The target is a bacterial kinase.

Target sequence: MQLIIFTGVQASGKSSFYLLNLYHSHLRINLDMLKTRHRENMIFEACLASKTKTVIDNTNPTKTDRARYIQRAKDAGFEVISYYFETDLNSALERNSHREGKANIPEVGIRATYKKLEVPSLDEGFDEIFKVKIVGNGEFQIQSSNIV

Starting minibinder sequence: QYNFSDADYSMAHDLFELIMQYTADLSDEEAIRLWMSMYKRISEDKSYSKGVRDIMQLALEEYQRKFN

Predicted structure:
Amino acid sequence: MQLIIFTGVQASGKSSFYLLNLYHSHLRINLDMLKTRHRENMIFEACLASKTKTVIDNTNPTKTDRARYIQRAKDAGFEVISYYFETDLNSALERNSHREGKANIPEVGIRATYKKLEVPSLDEGFDEIFKVKIVGNGEFQIQSSNIV
Amino acid sequence: QYNFSDADYSMAHDLFELIMQYTADLSDEEAIRLWMSMYKRISEDKSYSKGVRDIMQLALEEYQRKFN
Repeated sequence: MQLIIFTGVQASGKSSFYLLNLYHSHLRINLDMLKTRHRENMIFEACLASKTKTVIDNTNPTKTDRARYIQRAKDAGFEVISYYFETDLNSALERNSHREGKANIPEVGIRATYKKLEVPSLDEGFDEIFKVKIVGNGEFQIQSSNIV
Repeated sequence: QYNFSDADYSMAHDLFELIMQYTADLSDEEAIRLWMSMYKRISEDKSYSKGVRDIMQLALEEYQRKFN
């Protein structure tokens, strides 16, 4: 039983990482696809009850945002893992500028999320924290980062 | 570059996420039109702080240049 919580600004590689590494093993909960917190909560509770491996694929920038999931998952006996998508602001803005349609967001929206970011820490209840970086050629570098 | 408060950035982040969630089922063209309409409405809504209104105006102006 495993819950993964993504943290990162838009265009930091979260959805691409999911598709390449987790799509075959984890159900993706994405609030943009679900439209409402009510639907998200219903599906999240069903994942916990069914012991389904799950990813929370959203920006989740703050400890408050991540706290929505952590305690309930731990109470259900899930291992709770953070994947922190680390990128500099200018790199995220550059990647977003090449995104088309609804995948693109206003530059000030990325700046707002970036300003809000709080680095995940084990005192939130995570069992493990990984940093994820885009390294070119469509690849990711994953590094354990169990910072107290 | 911009000197908005942390509170204004936090509210703007939440508004951008809600707007994108609301439009998830729409085609790209319809979603972008509705996003710009909502940015305009929020930028004119005095129940929001001036900082939040200005952030929404910046988003609207960016998209007017990009998609119009």

All structures, gains, losses and ties described here are computed rather than measured.

## Design 1

Problem: With binder mutations Ser10 to Asp, Glu17 to Leu and Leu26 to His, where does the design land relative to the start?

Solution: Far below it, in the prediction. Originally, Ser10 rests against target Lys116, Glu17 hydrogen-bonds to target Thr59, and the Leu26 backbone bonds to target Lys102. The mutant cannot be placed reliably, and no single mutation can be blamed.

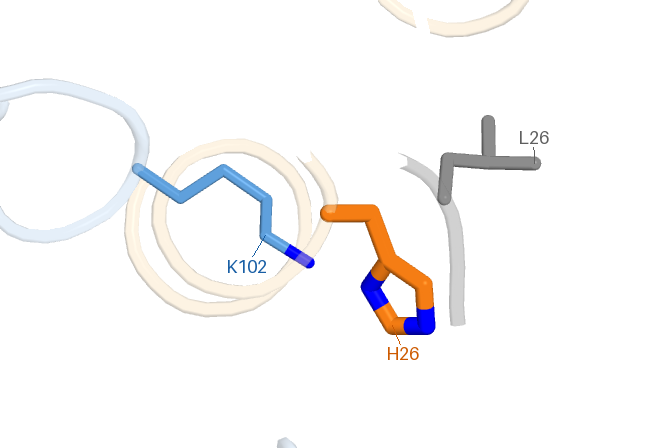
Leu26 to His near target Lys102, overlaid on the earlier pose, with the old side chain gray, the new orange and the target blue. These views use one predicted model apiece and draw its polar contacts as dashes; some don't hold up in repeat predictions, and the text doesn't count them.

## Design 2

Problem: Does Ile32 to Thr help or hurt predicted binding?

Solution: It hurts greatly. Ile32, in the binder's second helix, lies against target Gly101. Glycine leaves its backbone accessible, and the smaller, polar threonine may cover it poorly.

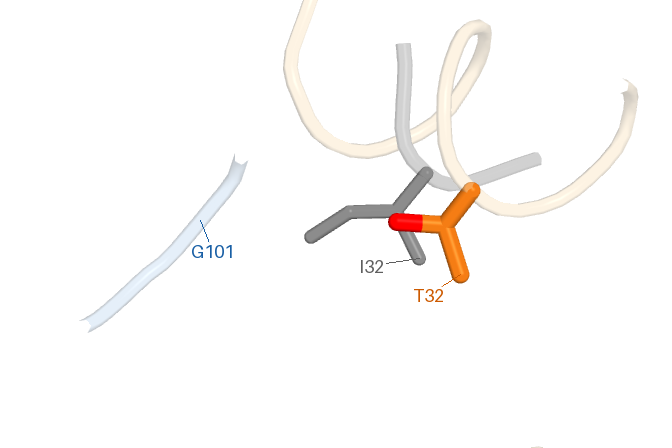
Ile32 to Thr beside target Gly101.

## Design 3

Problem: Are Tyr39 to Leu, Tyr63 to Glu and Lys66 to Tyr together predicted to be an improvement?

Solution: No, a large step backward. Binder Tyr39 touches target Pro106, Tyr63 grips target Asn104, Ile105 and Pro106 through hydrogen bonds and packing, and Lys66 bonds to that same asparagine. No dependable pose remains, perhaps because the hold on this loop is disrupted.

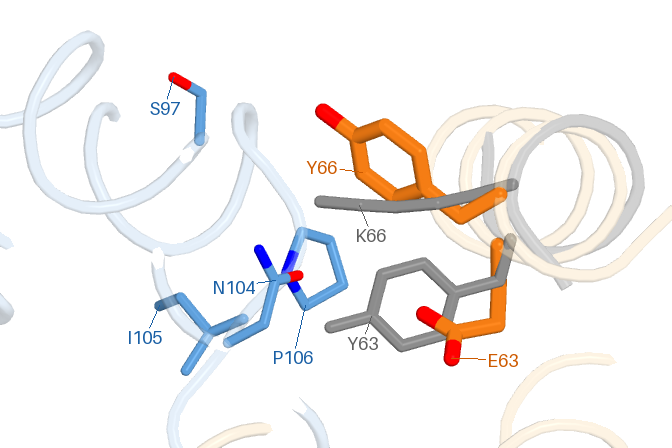
Tyr63 to Glu and Lys66 to Tyr, overlaid on the earlier pose, near target Asn104, Ile105 and Pro106.

## Design 4

Problem: Claim: Asp6 to Gln makes a better binder. Agree or disagree?

Solution: Disagree; predicted binding is much worse. Asp6, in the binder's first helix, forms a salt bridge with target Lys115. Neutral glutamine cannot, though its extra length may also matter.

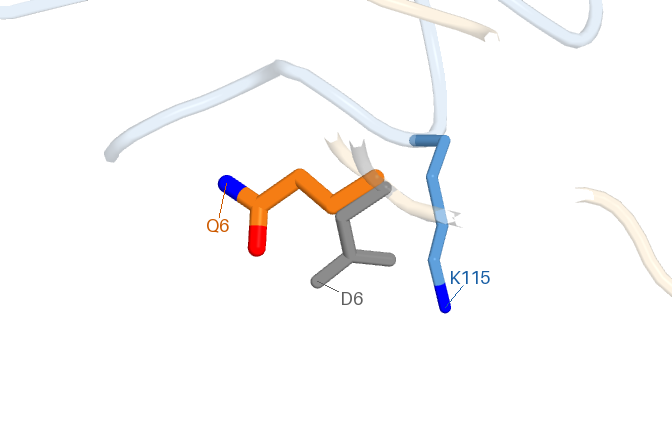
Asp6 to Gln near target Lys115, overlaid on the earlier pose.

## Design 5

Problem: Where does His13 to Leu land relative to the best design so far?

Solution: On par computationally, so the start is retained. In the first helix, His13 hydrogen-bonds to target Thr113 and nestles among target Pro61, Ala112 and Lys116. Leucine touches target Gly109 and Ala112.

Other contacts shift too. Binder Glu17 trades target Thr59 for a salt bridge with target Arg37, binder Phe4 and Phe16 gain contacts, and binder Asp14 and Gln21 lose some. These changes plausibly cancel.

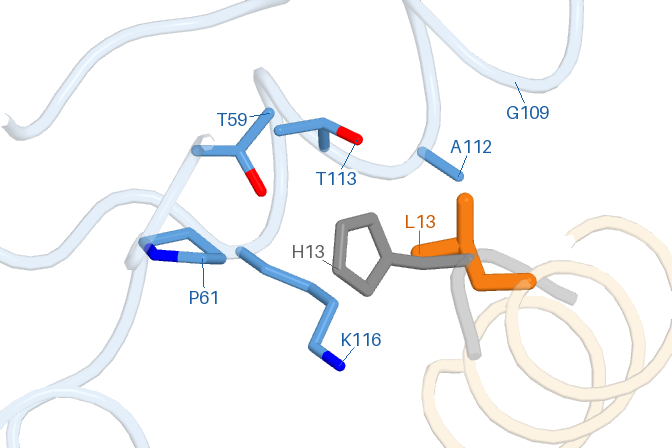
His13 to Leu among target Pro61, Gly109, Ala112 and Thr113.

## Design 6

Problem: Say whether Lys66 to His helps or hurts.

Solution: It hurts predicted binding. Lys66, in the binder's third helix, hydrogen-bonds to target Asn104. The shorter histidine may not reach, although its placement is uncertain.

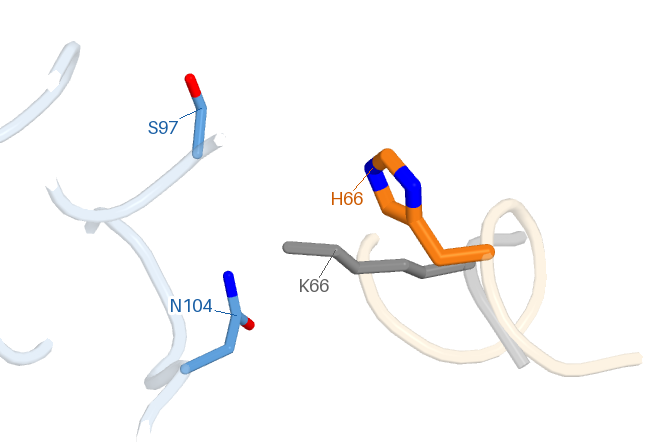
Lys66 to His near target Ser97 and Asn104.

## Design 7

Problem: Is His13 to Thr expected to improve on the best design so far?

Solution: No, it is a major setback, with no trustworthy pose. Since leucine is tolerated without the hydrogen bond to target Thr113, the likelier trouble is threonine's short, branched side chain, which fills less space and suits helices poorly.

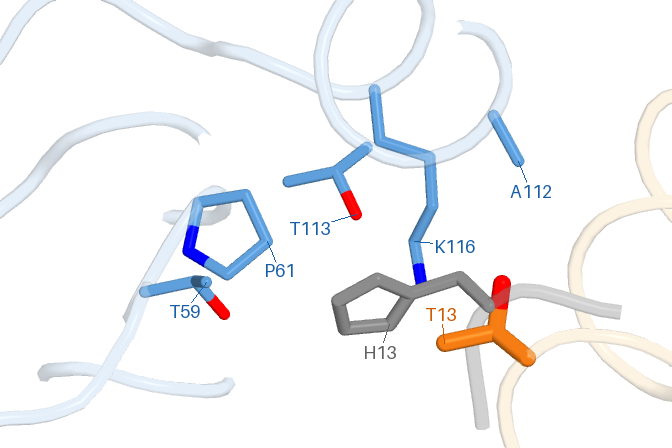
His13 to Thr among target Pro61, Ala112, Thr113 and Lys116.

## Design 8

Problem: Claim: Ala24 to Ser strengthens binding. Agree or disagree?

Solution: Agree, it is predicted to bind better, and it is carried forward. Ala24, ending the binder's first helix, bonds through its backbone to target Lys102. Serine keeps that bond, settles against target Asp32 and hydrogen-bonds to its backbone. A small hydroxyl seems to satisfy an available polar partner without crowding it.

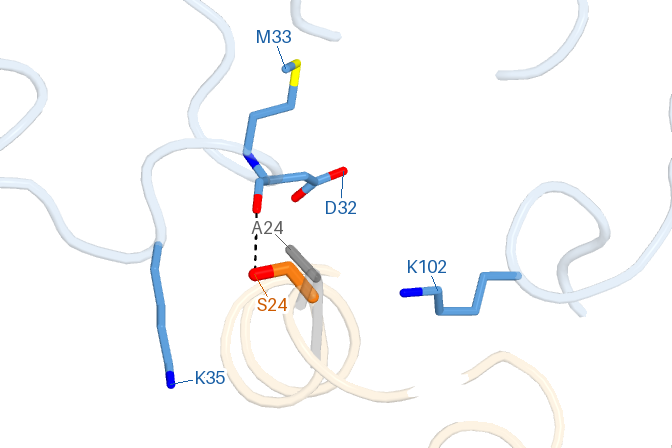
Ala24 to Ser near target Asp32 and Lys102.

## Design 9

Problem: Where does Ala12 to Ser land relative to the new best design?

Solution: Far below it, as modelled. Ala12, in the first helix, only grazes target Ala112, so contacts explain little. Serine's weaker preference for helices may be responsible.

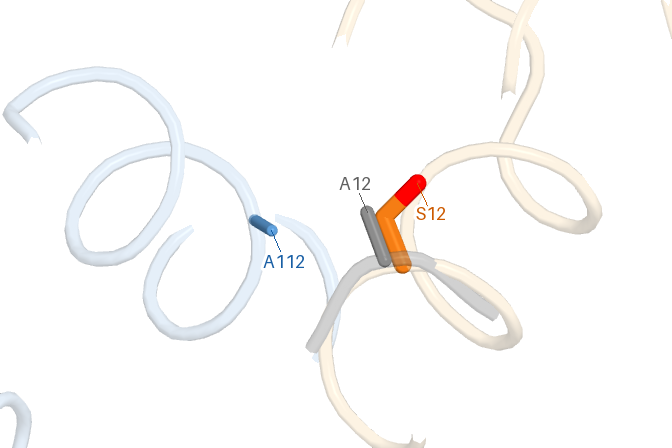
Ala12 to Ser beside target Ala112.

## Design 10

Problem: Does Gln21 to Met help or hurt predicted binding?

Solution: Neither, and it is not kept. Gln21, in the first helix, leans on target Leu31. Methionine preserves that contact and also reaches target Lys35, but the added packing brings no clear benefit.

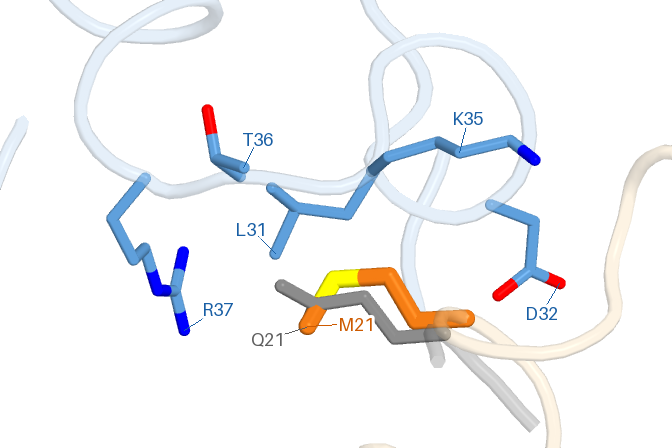
Gln21 to Met near target Leu31 and Lys35.

## Design 11

Problem: Is Asp6 to Glu predicted to be an improvement?

Solution: No, a large step backward. In the best design so far, Asp6 merely brushes target Lys115, so contacts do not explain the drop. Glutamate keeps the charge yet fails as glutamine does, suggesting that aspartate's shorter shape matters, perhaps for the start of the helix.

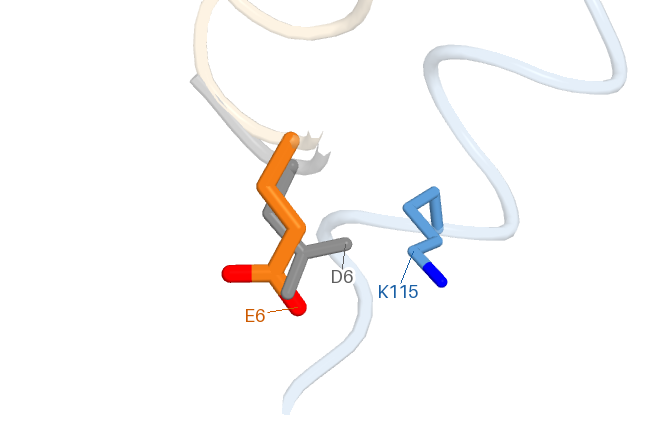
Asp6 to Glu beside target Lys115.

## Design 12

Problem: Claim: Leu58 to Ile beats the best design so far. Agree or disagree?

Solution: Disagree; computed binding is worse. Leu58, in the third helix, has no lasting target contact, whereas isoleucine meets target Val108. That gain cannot explain the loss; branching near the backbone may disturb the binder's own packing.

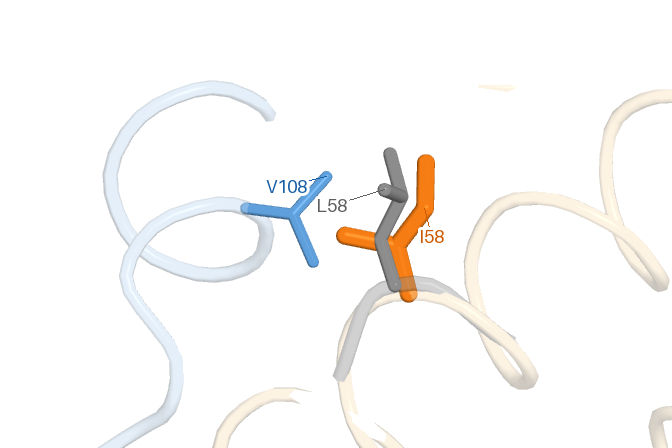
Leu58 to Ile beside target Val108.

## Design 13

Problem: Where does Ser24 to Gly stand against the best design so far?

Solution: Below it, by prediction. The backbone bond to target Lys102 survives, but the contacts with target Asp32 vanish. Binder Tyr63 also loses hydrogen bonds, while binder Met20 and Lys66 gain packing. The result supports a role for the serine hydroxyl.

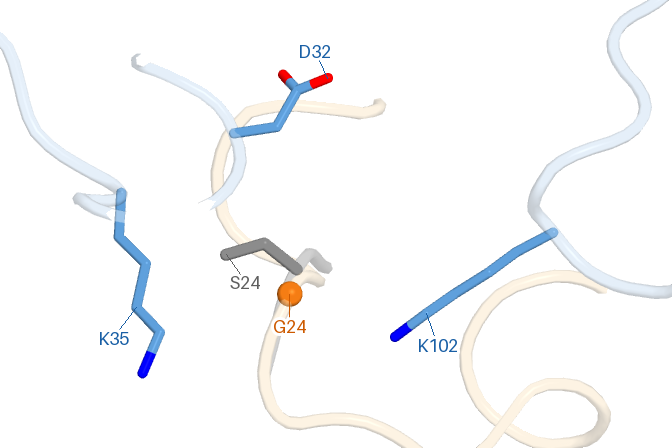
Ser24 to Gly near target Asp32 and Lys102.

## Design 14

Problem: Say whether Met11 to Lys, Met20 to Gly and Asp25 to Gly together help or hurt.

Solution: They hurt predicted binding badly. Binder position 11 stays clear of the target, and position 20 loses only faint contacts. Loop residue Asp25 loses its salt bridge to target Lys35, and binder Ser24 its bond to target Asp32. These polar losses are plausible causes, though none is isolated.

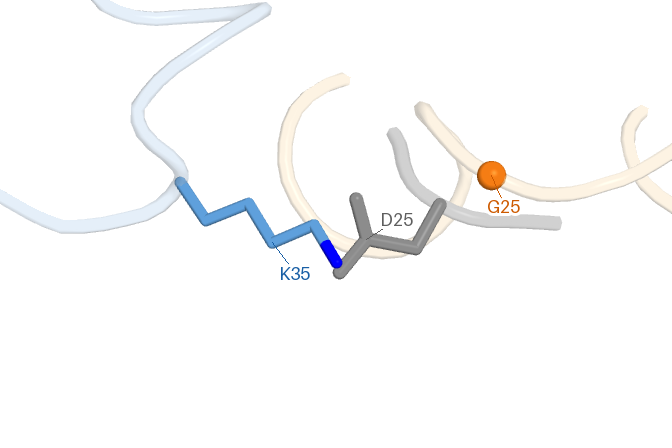
Asp25 to Gly beside target Lys35.

## Design 15

Problem: Are Asp6 to Ala, Ile55 to Val and Leu58 to Phe expected to improve the binder?

Solution: No, they set it far back, leaving no reliable pose. Valine shortens the side chain that covers target Val108, and binder positions 6 and 58 are already sensitive to single mutations. Any of the three could contribute.

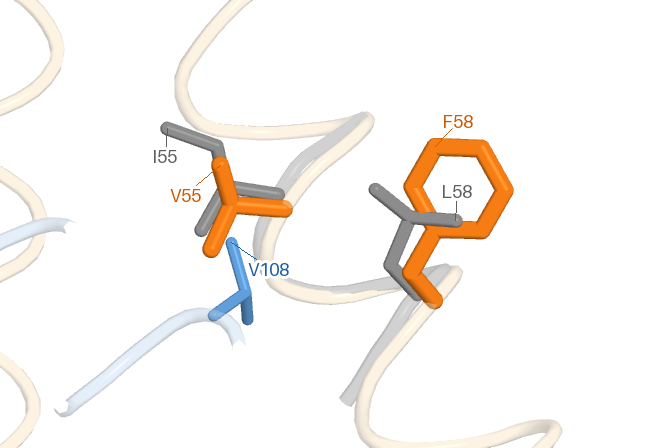
Ile55 to Val and Leu58 to Phe near target Val108, overlaid on the earlier pose.

## Design 16

Problem: Claim: Glu17 to Arg, Ser24 to Gly and Asn68 to Gln make a better binder. Agree or disagree?

Solution: Disagree; modelled binding is far worse. Arginine reverses the charge of the residue bonding to target Thr59, and glycine removes the hydroxyl beside target Asp32. The binder's terminal Asn68 has no persistent contact. Glycine is unfavorable alone, but the others' shares are unknown.

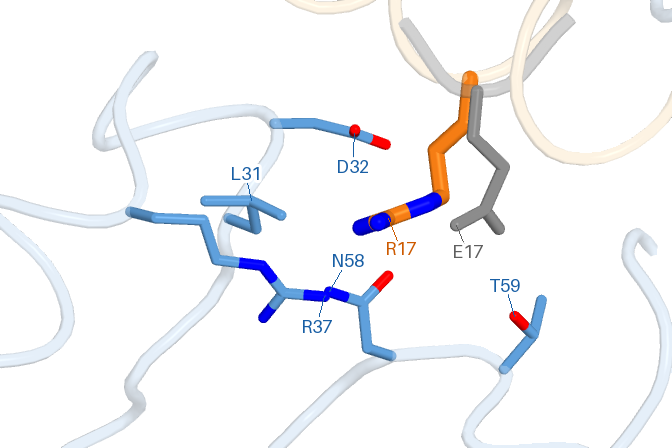
Glu17 to Arg near target Arg37 and Thr59.

## Design 17

Problem: Where do Glu17 to His, Ser24 to His and Asp28 to Trp leave the binder?

Solution: Far below the best design so far, in the prediction. Glu17 engages target Thr59, Ser24 target Asp32, and Asp28 target Gly101 and Lys102. Bulky rings may crowd these sites, but without a credible pose this is conjecture.

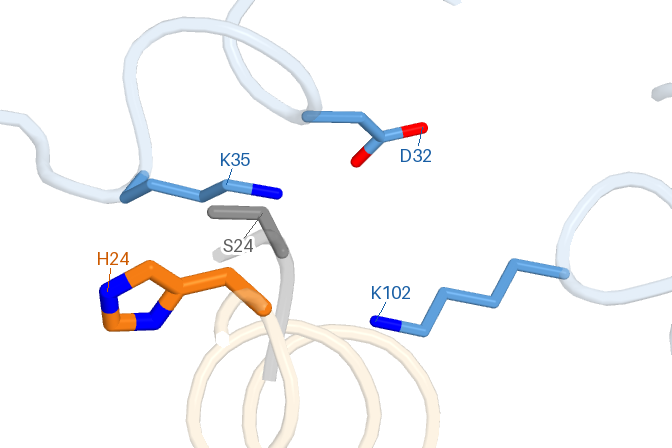
Ser24 to His near target Asp32, Lys35 and Lys102.

## Design 18

Problem: Do Leu18 to Gly, Met20 to Gly and Trp35 to Arg together help or hurt?

Solution: They help predicted binding greatly, and all three are kept. Trp35, in the second helix, lies against target Lys102. Arginine retains that packing and hydrogen-bonds to the backbone of target Lys102 and Asn104, whose carbonyls suit its donor groups. Binder positions 18 and 20 have little or no target contact before or after.

Elsewhere, binder Phe16 gains packing with target Pro106, and binder Lys66 and Phe67 with target Asn104, while some earlier loop contacts lapse. Arginine is an appealing explanation, but its effect is not separated from that of the glycines.

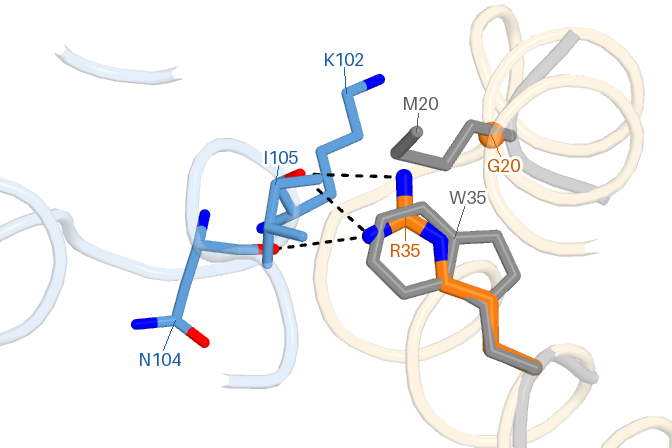
Trp35 to Arg and Met20 to Gly near target Lys102, Asn104 and Ile105.

## Design 19

Problem: Are Ala12 to Gln, Asp25 to Gln and Ile32 to Leu predicted to improve on the best design so far?

Solution: No, they are a large step backward, with no dependable pose. They add bulk beside target Ala112, remove the charge paired with target Lys35, and reshape the side chain over target Gly101. Their individual effects are unresolved.

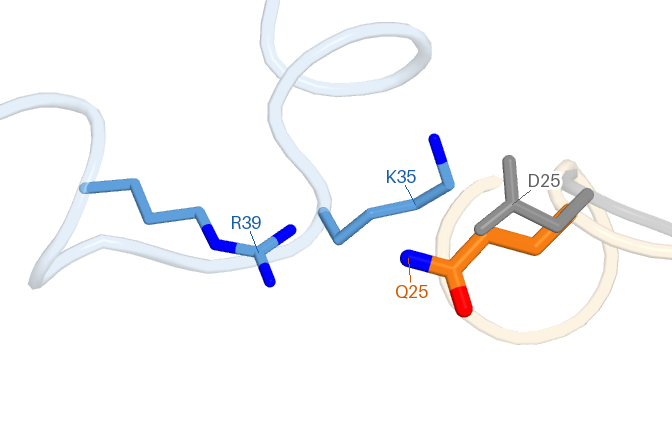
Asp25 to Gln near target Lys35 and Arg39, overlaid on the earlier pose.

## What the predictions favor

Design 18 is the best overall, predicted to bind far better than the start. It carries Leu18 to Gly, Met20 to Gly, Ala24 to Ser and Trp35 to Arg.

Final sequence: QYNFSDADYSMAHDLFEGIGQYTSDLSDEEAIRLRMSMYKRISEDKSYSKGVRDIMQLALEEYQRKFN

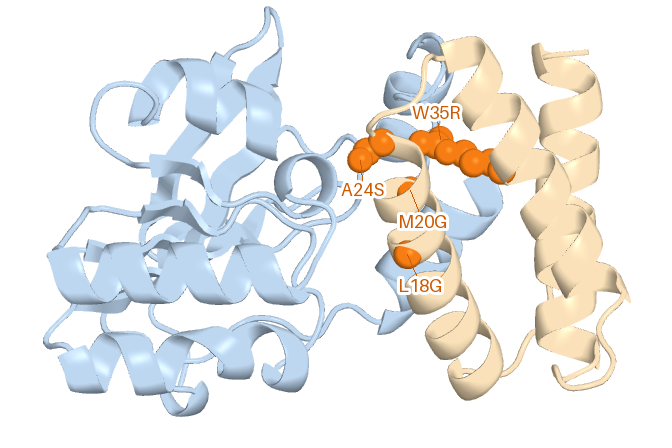
The final complex, with the target pale blue, the binder pale orange and the mutated side chains as orange spheres.

The predictions favor a binder that surrounds the target loop from Gly101 to Pro106, with hydrogen-bond donors at Arg35 and Tyr63 and packing from Ile32 and Tyr39. Against the adjoining target helix, the binder presents hydrophobic Phe16 and Ile55, with histidine or leucine at position 13. Its Ser24 offers a small hydroxyl to the backbone of target Asp32, and its acidic Asp14, Glu17 and Asp25 meet target Lys116, Thr59 and Lys35, although none of these acids is tested alone.

In the binder, the predictions argue against threonine at 13 or 32, glycine at 24, histidine at 66 and lengthening Asp6. They also favor keeping Ala12 and Leu58, which matter despite having little or no contact with the target.